The site on this target, a YegP family protein, posed a problem of mixed chemistry. Its strands and loops presented amides, hydroxyls and lysines alongside aromatic and aliphatic side chains, so a nanobody had to cover greasy patches without leaving polar groups stranded. All structures and binding effects described here came from a structure prediction model, and none from laboratory measurement.

Target sequence: MKNPKFQIYTGANKKVYFRLKSGNGQVVLQSQGYKTKAGAKAGVASVKTHARSVKNFDVKQSKNGKYHFNLISKNKQIVGSSQMYTEKRGCNNGMGAVKKNASSKIEDLT

Starting nanobody: QVQLVESGGGLVQVGGSLRLSCVVSGSIFDISDVGWYRQAPGKRREMVADITRNGDISYAGSVKGRFTISRDNAKKTSYLQMNNVKPEDTGVYYCRLDRFGDYWGQGTQVTVSS

Folding the sequences together gives this model.
């Protein structure tokens, strides 16, 4: 079992991202690309703030029956998105993992 | 699985305009940033423009002011409006979803002629 953590990393487009990994190593939340590492770090702080309330999780079901969620900030920006889940239970577990691990330490892979 | 289909490429005269489309099959579009890239013969594929899931836009310096990227989430489509095209804009244009496992289209050829 691995410790849960945020990872800040550089994408192929040279933008900076963060992702939150749960204790089983799965990515439960991924950010958009930021122009700067400081932007990505502010995004991590935003996860900590907004994951405390279930109302900030916007759950969607696509036409093909798969589920995902977005974590939404007060100003209606998407702070991060889940993966696509085939079942609602997996989506619910993913949201729980975000809430549980929102204060995890940051691993800087840049 | 997920398919990205670019269209709208072709022959265009210097100074002209062309609009490219990328249609994505599936809702993964909604949780992805969209990028447009191009590759000229003998060169590396380079970023042209991207637009995040929140609508934040970035352009390569060589196309800023001439190209416009947009996205329509209801249609799962991204557009690249190319204005005032130059010979150096010639190449194969690809759309990309910036998500786990990176998803690329097959590309559409743009050829700028004088």
């Amino acid at each position: 079992m691995k410790n849960p953590k945020f990872q800040i990393y550089t994408g192929a487009n040279k933008k900076v991202y963060f992702r939150l990994k749960s204790g089983n190593g799965q990515v439960v939340l991924q950010s958009q690309g930021y122009k700067t590492k400081a932007g990505a770090k502010a995004g991590v702080a935003s996860v900590k703030t907004h994951a405390r309330s279930v109302k900030n999780f916007d759950v969607k079901q696509s036409k093909n029956g798969k589920y995902h969620f977005n974590l939404i900030s007060k100003n209606k920006q998407i702070v991060g998105s889940s993966q696509m889940y085939t079942e609602k239970r997996g989506c619910n577990n993913g949201m729980g993992a975000v809430k549980k691990n929102a204060s995890s330490k940051i691993e800087d892979l840049t | 699985q997920v398919q990205l289909v670019e269209s709208g490429g072709g022959l265009v005269q210097v100074g002209g305009s062309l609009r490219l489309s990328c249609v994505v099959s599936g809702s993964i579009f909604d949780i992805s940033d969209v990028g447009w890239y191009r590759q000229a013969p003998g060169k590396r594929r380079e970023m042209v423009a991207d637009i995040t899931r929140n609508g934040d836009i970035s352009y390569a310096g060589s196309v800023k002011g001439r190209f416009t990227i947009s996205r329509d989430n209801a249609k799962k489509t991204s557009y690249l409006q190319m204005n005032n095209v130059k010979p150096e804009d010639t190449g194969v244009y690809y759309c990309r979803l910036d998500r786990f496992g990176d998803y690329w289209g097959q590309g559409t050829q743009v050829t700028v002629s004088s």

Residues are numbered sequentially along each chain, without an antibody numbering scheme. Each round altered the working design, meaning the best one found up to that point.

The first round changed Arg53 to Leu in CDR2. The arginine had hydrogen-bonded to the target's Ser81 and the backbone of its Gln30 and Ser31, and lay against Gln32 and Ile78. With leucine introduced, the predicted complex was tighter, and this became the working design. Leu53 only grazed target Ile78 and Ser81, so its own contacts did not explain the gain. Nearby, the binder's Arg99 rearranged its hydrogen bonds and its Ser27 met target Met84. Perhaps the old arginine had cost more to strip of water than its bonds repaid.

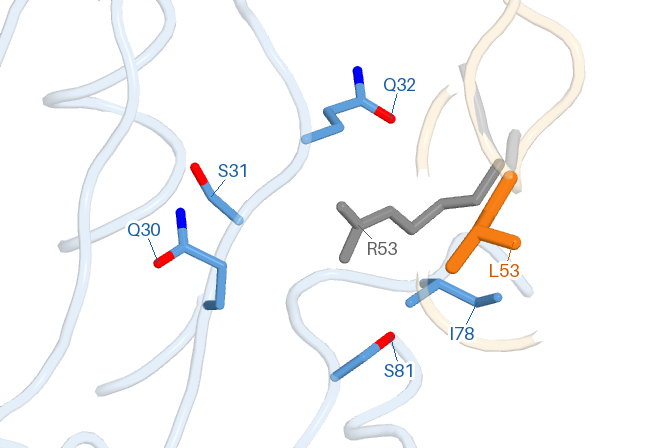
Arg53 to Leu beside target Gln30, Ser31, Gln32, Ile78 and Ser81, with the old side chain gray, the new one orange and target residues blue. Each close-up shows one of several predicted models, with close polar atoms joined by dashes; the text goes by what most predictions agree on, which may be fewer bonds.

Round two changed Arg99 to Trp in CDR3. This arginine had rested on the target's Gln30, Ser31 and Gln32, bonding to Ser81 and the Gln30 backbone. The change was a large predicted loss for binding and was dropped. The model could not place the binder with confidence, leaving no contacts to interpret. A rigid indole may have been too bulky for space that a flexible chain could thread.

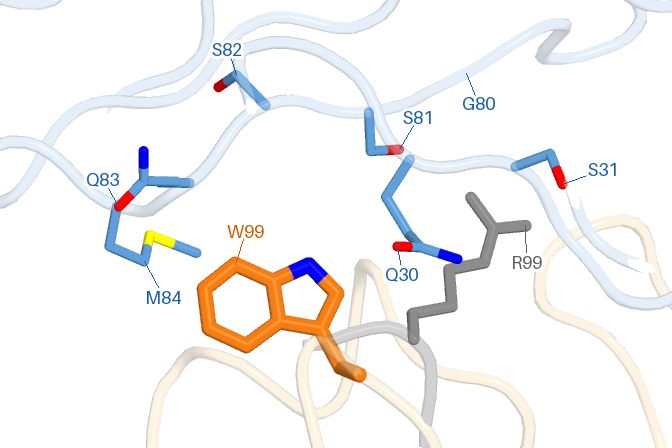
Arg99 to Trp, with target Gln30, Ser31 and the stretch from Gly80 to Met84.

Next came Ser58 to Asp in CDR2, where the serine had hydrogen-bonded to target Lys15. The model expected binding to hold about level, so the working design kept serine. The aspartate formed salt bridges with target Lys15 and Lys35. The charges matched, but exposed ion pairs compete with water, which could explain why they added little.

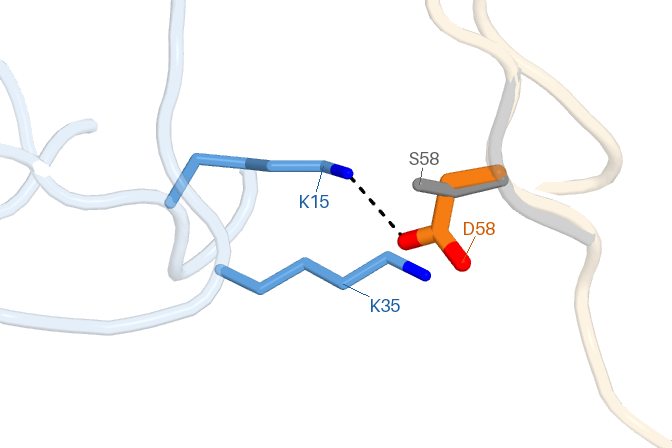
Ser58 to Asp, with target Lys15 and Lys35.

Round four tried Ser58 to Gly, removing the hydroxyl that had reached target Lys15. The predicted verdict on binding was strongly unfavorable, and serine stayed. Glycine made no lasting contact with the target, and small gains at the binder's Leu53, Asn54 and Arg99 did not compensate. Position 58 seemed to need a partner for the lysine, although glycine may also have loosened the binder's backbone.

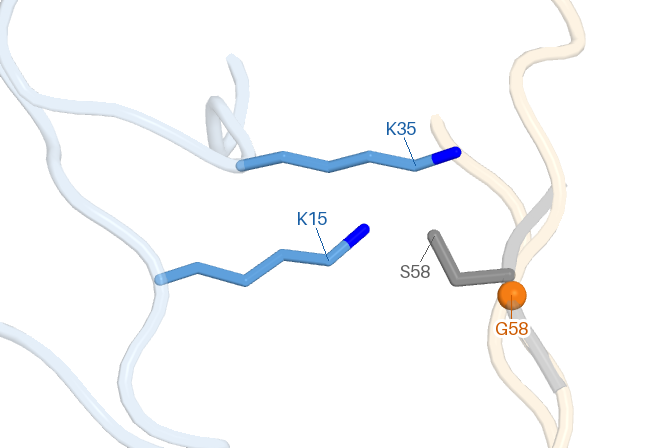
Ser58 to Gly, with target Lys15 and Lys35.

Round five combined Asp50 to Glu, Arg96 to Thr and Arg99 to Gln. Asp50 in CDR2 had formed a salt bridge with target Lys15, Arg96 in CDR3 had brushed Ala12 and Asn13, and Arg99 had engaged Gln30 through Gln32 and Ser81. With these in place, the binder was predicted to fall far short of the working design, and all were discarded. No reliable binding arrangement emerged. A longer acid might have misplaced the salt bridge, but the loss could not be assigned to any one change.

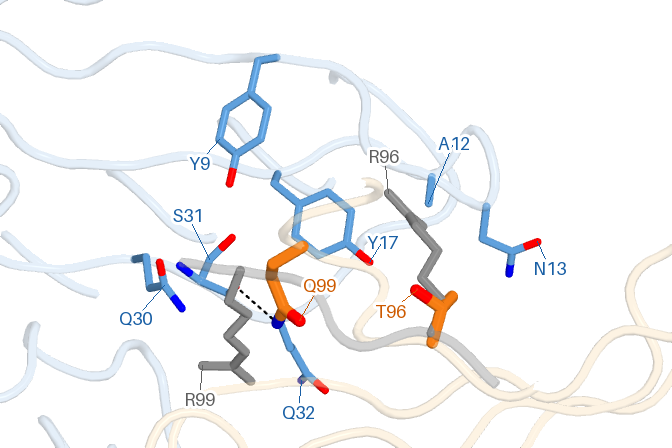
Arg99 to Gln and Arg96 to Thr, with target Tyr9, Ala12, Asn13, Tyr17 and Gln30 to Gln32.

Round six joined Ser58 to Asp, Arg99 to Gly and Phe100 to Tyr. Ser58 and Arg99 still held the contacts described above, while Phe100 in CDR3 lay against the target's Gln30, Ser81, Ser82 and Gln83. When the set was introduced, the modelled complex was tighter, and all three changes entered the working design. Asp58 paired with target Lys15 and touched Lys35, while Gly99 made only glancing contact with Tyr9 and Gln30. Tyr100 kept the ring's packing, added target Val27, and hydrogen-bonded to the backbone of Gln30, Ser81 and Gln83. Since Asp58 alone had been neutral, the CDR3 pair was the likelier source of the gain. Glycine may have made room for the tyrosine, but neither was tested alone.

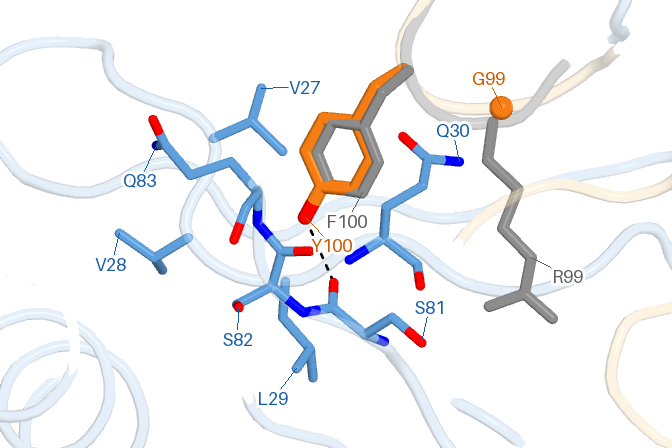
Phe100 to Tyr and Arg99 to Gly, with target Val27 to Gln30 and Ser81 to Gln83.

Round seven changed Asn54 to Gln in CDR2. The asparagine had bonded to target Gln32 through both side chain and backbone, bonded to the Ile78 backbone, and packed against Gln32, Gln77 and Ile78. The change was a severe loss for computed binding and was not kept. Glutamine preserved most of this but gave up the side-chain bond to Gln32, and the binder's Asp58 lost its salt bridge to Lys15. One extra methylene apparently put the amide out of register.

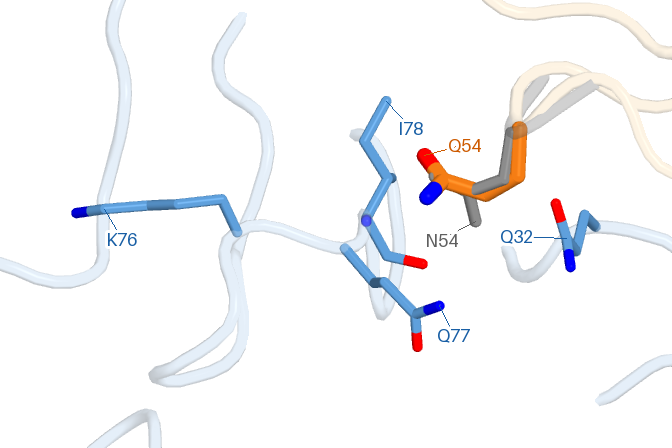
Asn54 to Gln, with target Gln32, Lys76, Gln77 and Ile78.

In CDR1, round eight changed Ile31 to Ser. The isoleucine had nestled against the target's His68, Ser81, Gln83 and Met84. Here the model expected binding to fall sharply, and isoleucine was retained. Serine scarcely reached that patch, and the binder's Asp56 and Asp58 lost their links to target Gln32 and Lys15. The branched hydrocarbon had probably been an anchor that also steadied distant contacts.

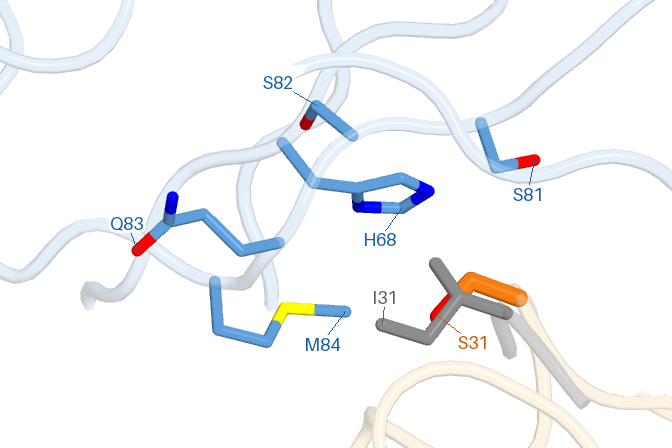
Ile31 to Ser, with target His68 and Ser81 to Met84.

Round nine reversed a CDR1 charge with Asp33 to Arg. The aspartate had hydrogen-bonded to target Tyr17 and the Gly33 backbone while leaning on Gln32. The computed binding verdict was heavily unfavorable, so Asp33 remained. Arginine still bonded to Tyr17 and the target backbone, but brought a positive charge close to Lys15. The binder's Asp50 lost its salt bridge to that lysine, and its Thr52 and Asn54 lost bonds to Gln32. Repulsion and extra length plausibly disrupted the network together.

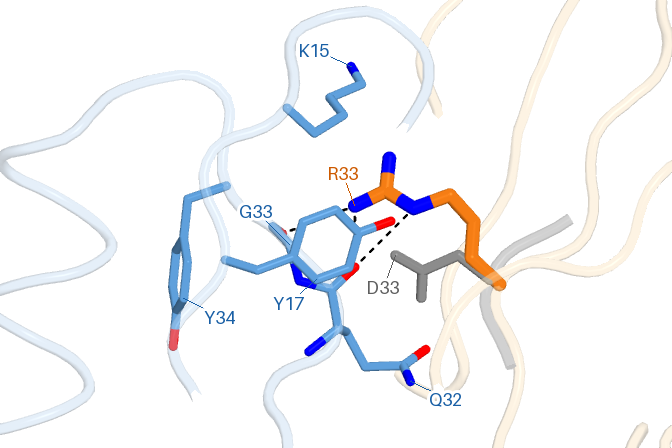
Asp33 to Arg, with target Lys15, Tyr17, Gln32, Gly33 and Tyr34.

Round ten changed Ile31 to Asp, again at the residue covering target His68, Ser81, Gln83 and Met84. With aspartate there, the binder appeared in the model to underperform the working design by a wide margin, and the change was set aside. The prediction settled on no trustworthy pose. As with serine, lost nonpolar packing was the likely cause, perhaps compounded by the cost of burying a charge.

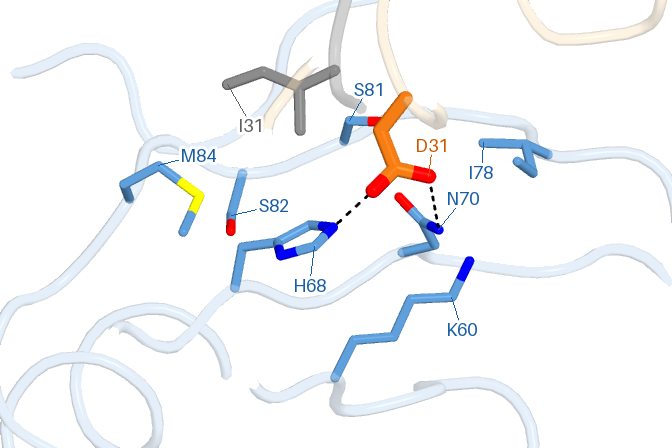
Ile31 to Asp, with target Lys60, His68, Asn70, Ile78, Ser81, Ser82 and Met84.

Round eleven combined Ser32 to Ala, Gly99 to Phe and Tyr100 to Phe. Ser32 in CDR1 had no persistent target contact, Gly99 had skimmed target Tyr9 and Gln30, and Tyr100 had both packed and bonded around Gln30 and Ser81 to Gln83. With these introduced, the predicted complex was much weaker, and none was carried forward. Ala32 remained out of contact, Phe99 touched target Gln83, and Phe100 kept its packing without the hydrogen bonds. The binder shifted, pulling its Ile31 off target Ser81 and Met84. Crowding at 99 and the missing hydroxyl at 100 were both plausible causes, but could not be separated.

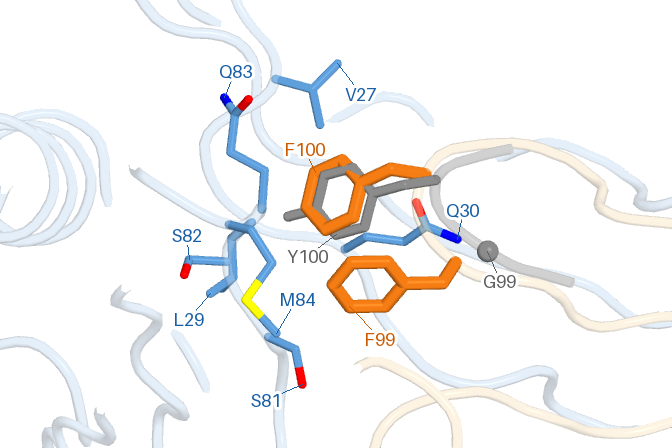
Tyr100 to Phe and Gly99 to Phe, with target Val27, Leu29, Gln30 and Ser81 to Met84.

Round twelve changed Asp98 to Val in CDR3. The aspartate had lost its hydrogen bond to target Tyr17 in round six and now merely lay against Asn13. The change was a predicted gain for binding and joined the working design. Valine packed against both Asn13 and Tyr17. Elsewhere, the binder's Ser27 bonded to target Ser62, Leu53 settled onto Gln32, and the Gly99 backbone bonded to Gln30. A nonpolar group probably suited the tyrosine ring better than a carboxylate left without a partner.

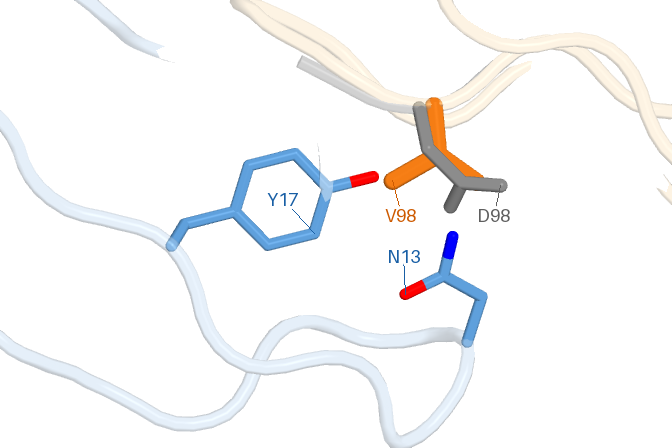
Asp98 to Val, with target Asn13 and Tyr17.

Round thirteen changed Ile28 to Leu at a CDR1 residue that had only just reached target Met84. The model expected essentially unchanged binding, and isoleucine stayed. Leucine made no regular contact, and the bond from the binder's Ser27 to target Ser62 disappeared. That so little followed suggested this edge of the interface carried little load.

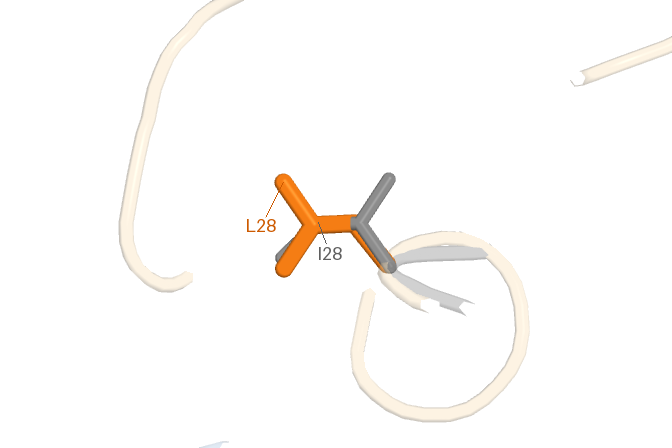
Ile28 to Leu, with no target residue near enough to be drawn.

Round fourteen tried Asp33 to Met. The aspartate had been packing against target Tyr17 and Gln32 and bonding to Tyr17 and the Gly33 backbone. The predicted verdict was unfavorable, and the change was rejected. Methionine touched only Lys15, and the binder's Thr52 and Asn54 again lost bonds to Gln32. Since an uncharged replacement also hurt, repulsion was probably only part of arginine's problem, and the position seemed to favor a short hydrogen-bond acceptor.

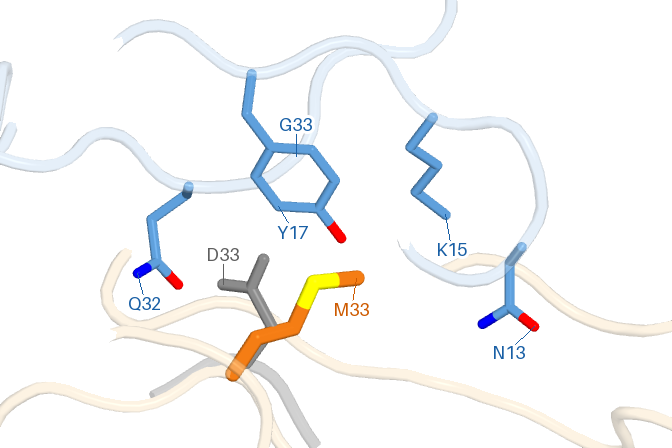
Asp33 to Met, with target Asn13, Lys15, Tyr17, Gln32 and Gly33.

Round fifteen changed Val98 to Ile, enlarging the side chain that rested on target Asn13 and Tyr17. With isoleucine in place, the modelled binder roughly matched the working design, which kept valine. Isoleucine preserved those contacts and also reached Ala12. Valine had apparently covered the useful surface already.

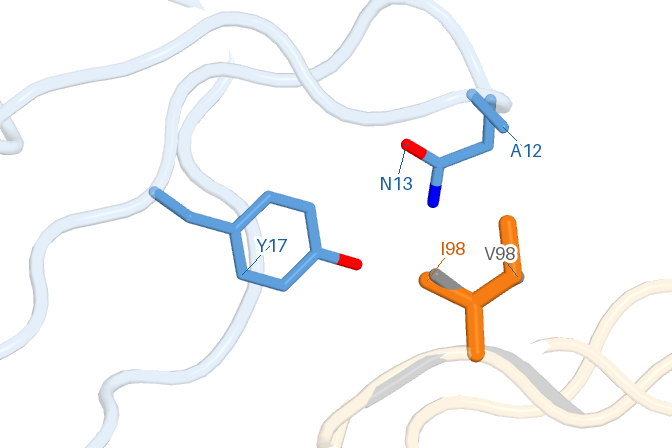
Val98 to Ile, with target Ala12, Asn13 and Tyr17.

Round sixteen changed Asp58 to Pro, replacing the residue that paired with target Lys15 and touched Lys35. Once proline was introduced, the computed complex was far weaker, and aspartate stayed. Proline held no stable contact, and the binder adopted a different pose. Like glycine, it offered the lysine no partner, and its ring may also have distorted the backbone.

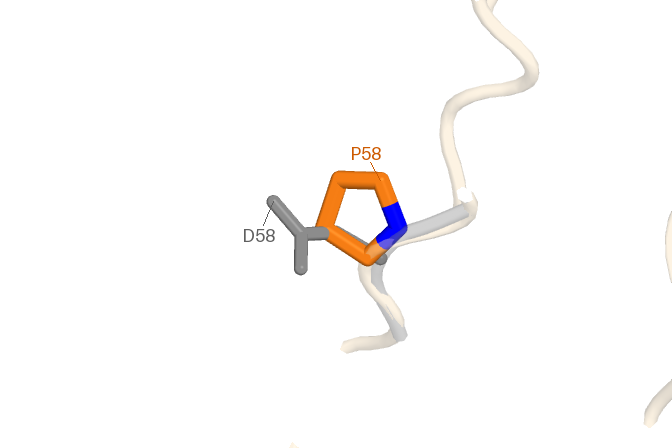
Asp58 to Pro, with the old binder superimposed on the new pose and no target residue near enough to be drawn.

The best design was therefore the one from round twelve, carrying Arg53 to Leu, Ser58 to Asp, Asp98 to Val, Arg99 to Gly and Phe100 to Tyr. It was predicted to bind far better than the starting nanobody, with a confidently modelled interface.

Final nanobody: QVQLVESGGGLVQVGGSLRLSCVVSGSIFDISDVGWYRQAPGKRREMVADITLNGDIDYAGSVKGRFTISRDNAKKTSYLQMNNVKPEDTGVYYCRLVGYGDYWGQGTQVTVSS

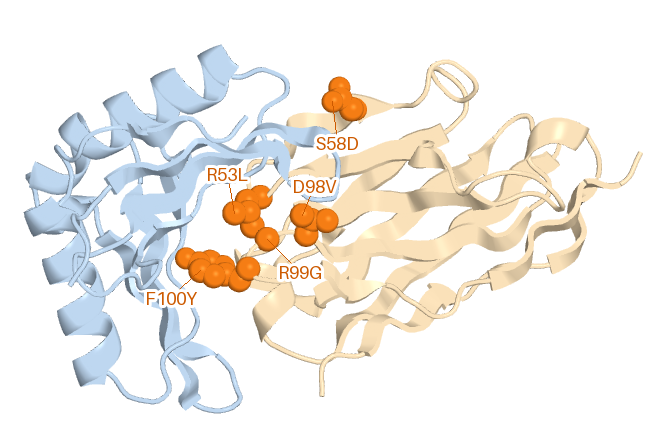
The whole final complex, with the target pale blue, the binder pale orange and side chains that differ from the start shown as orange spheres.

Overall, the predictions favored a closely fitted polar network with nonpolar packing around it. Target Lys15 was best served by the binder's Asp50 together with serine or aspartate at 58. The binder's Asp33 bonded to target Tyr17 and Gly33, and its Thr52, Asn54 and Asp56 surrounded Gln32, though Thr52 and Asp56 were never varied and Asp50 never alone. For packing, the model preferred isoleucine at binder position 31 against target His68 and Met84, leucine over arginine at 53 beside Ile78, and valine or isoleucine at 98 against Tyr17. Gly99 and Tyr100 were favored as a pair, with the tyrosine bonding to the target's backbone. The predictions argued against small polar or charged residues at 31, long side chains at 33, a longer amide at 54, glycine or proline at 58, and bulky aromatics at 99.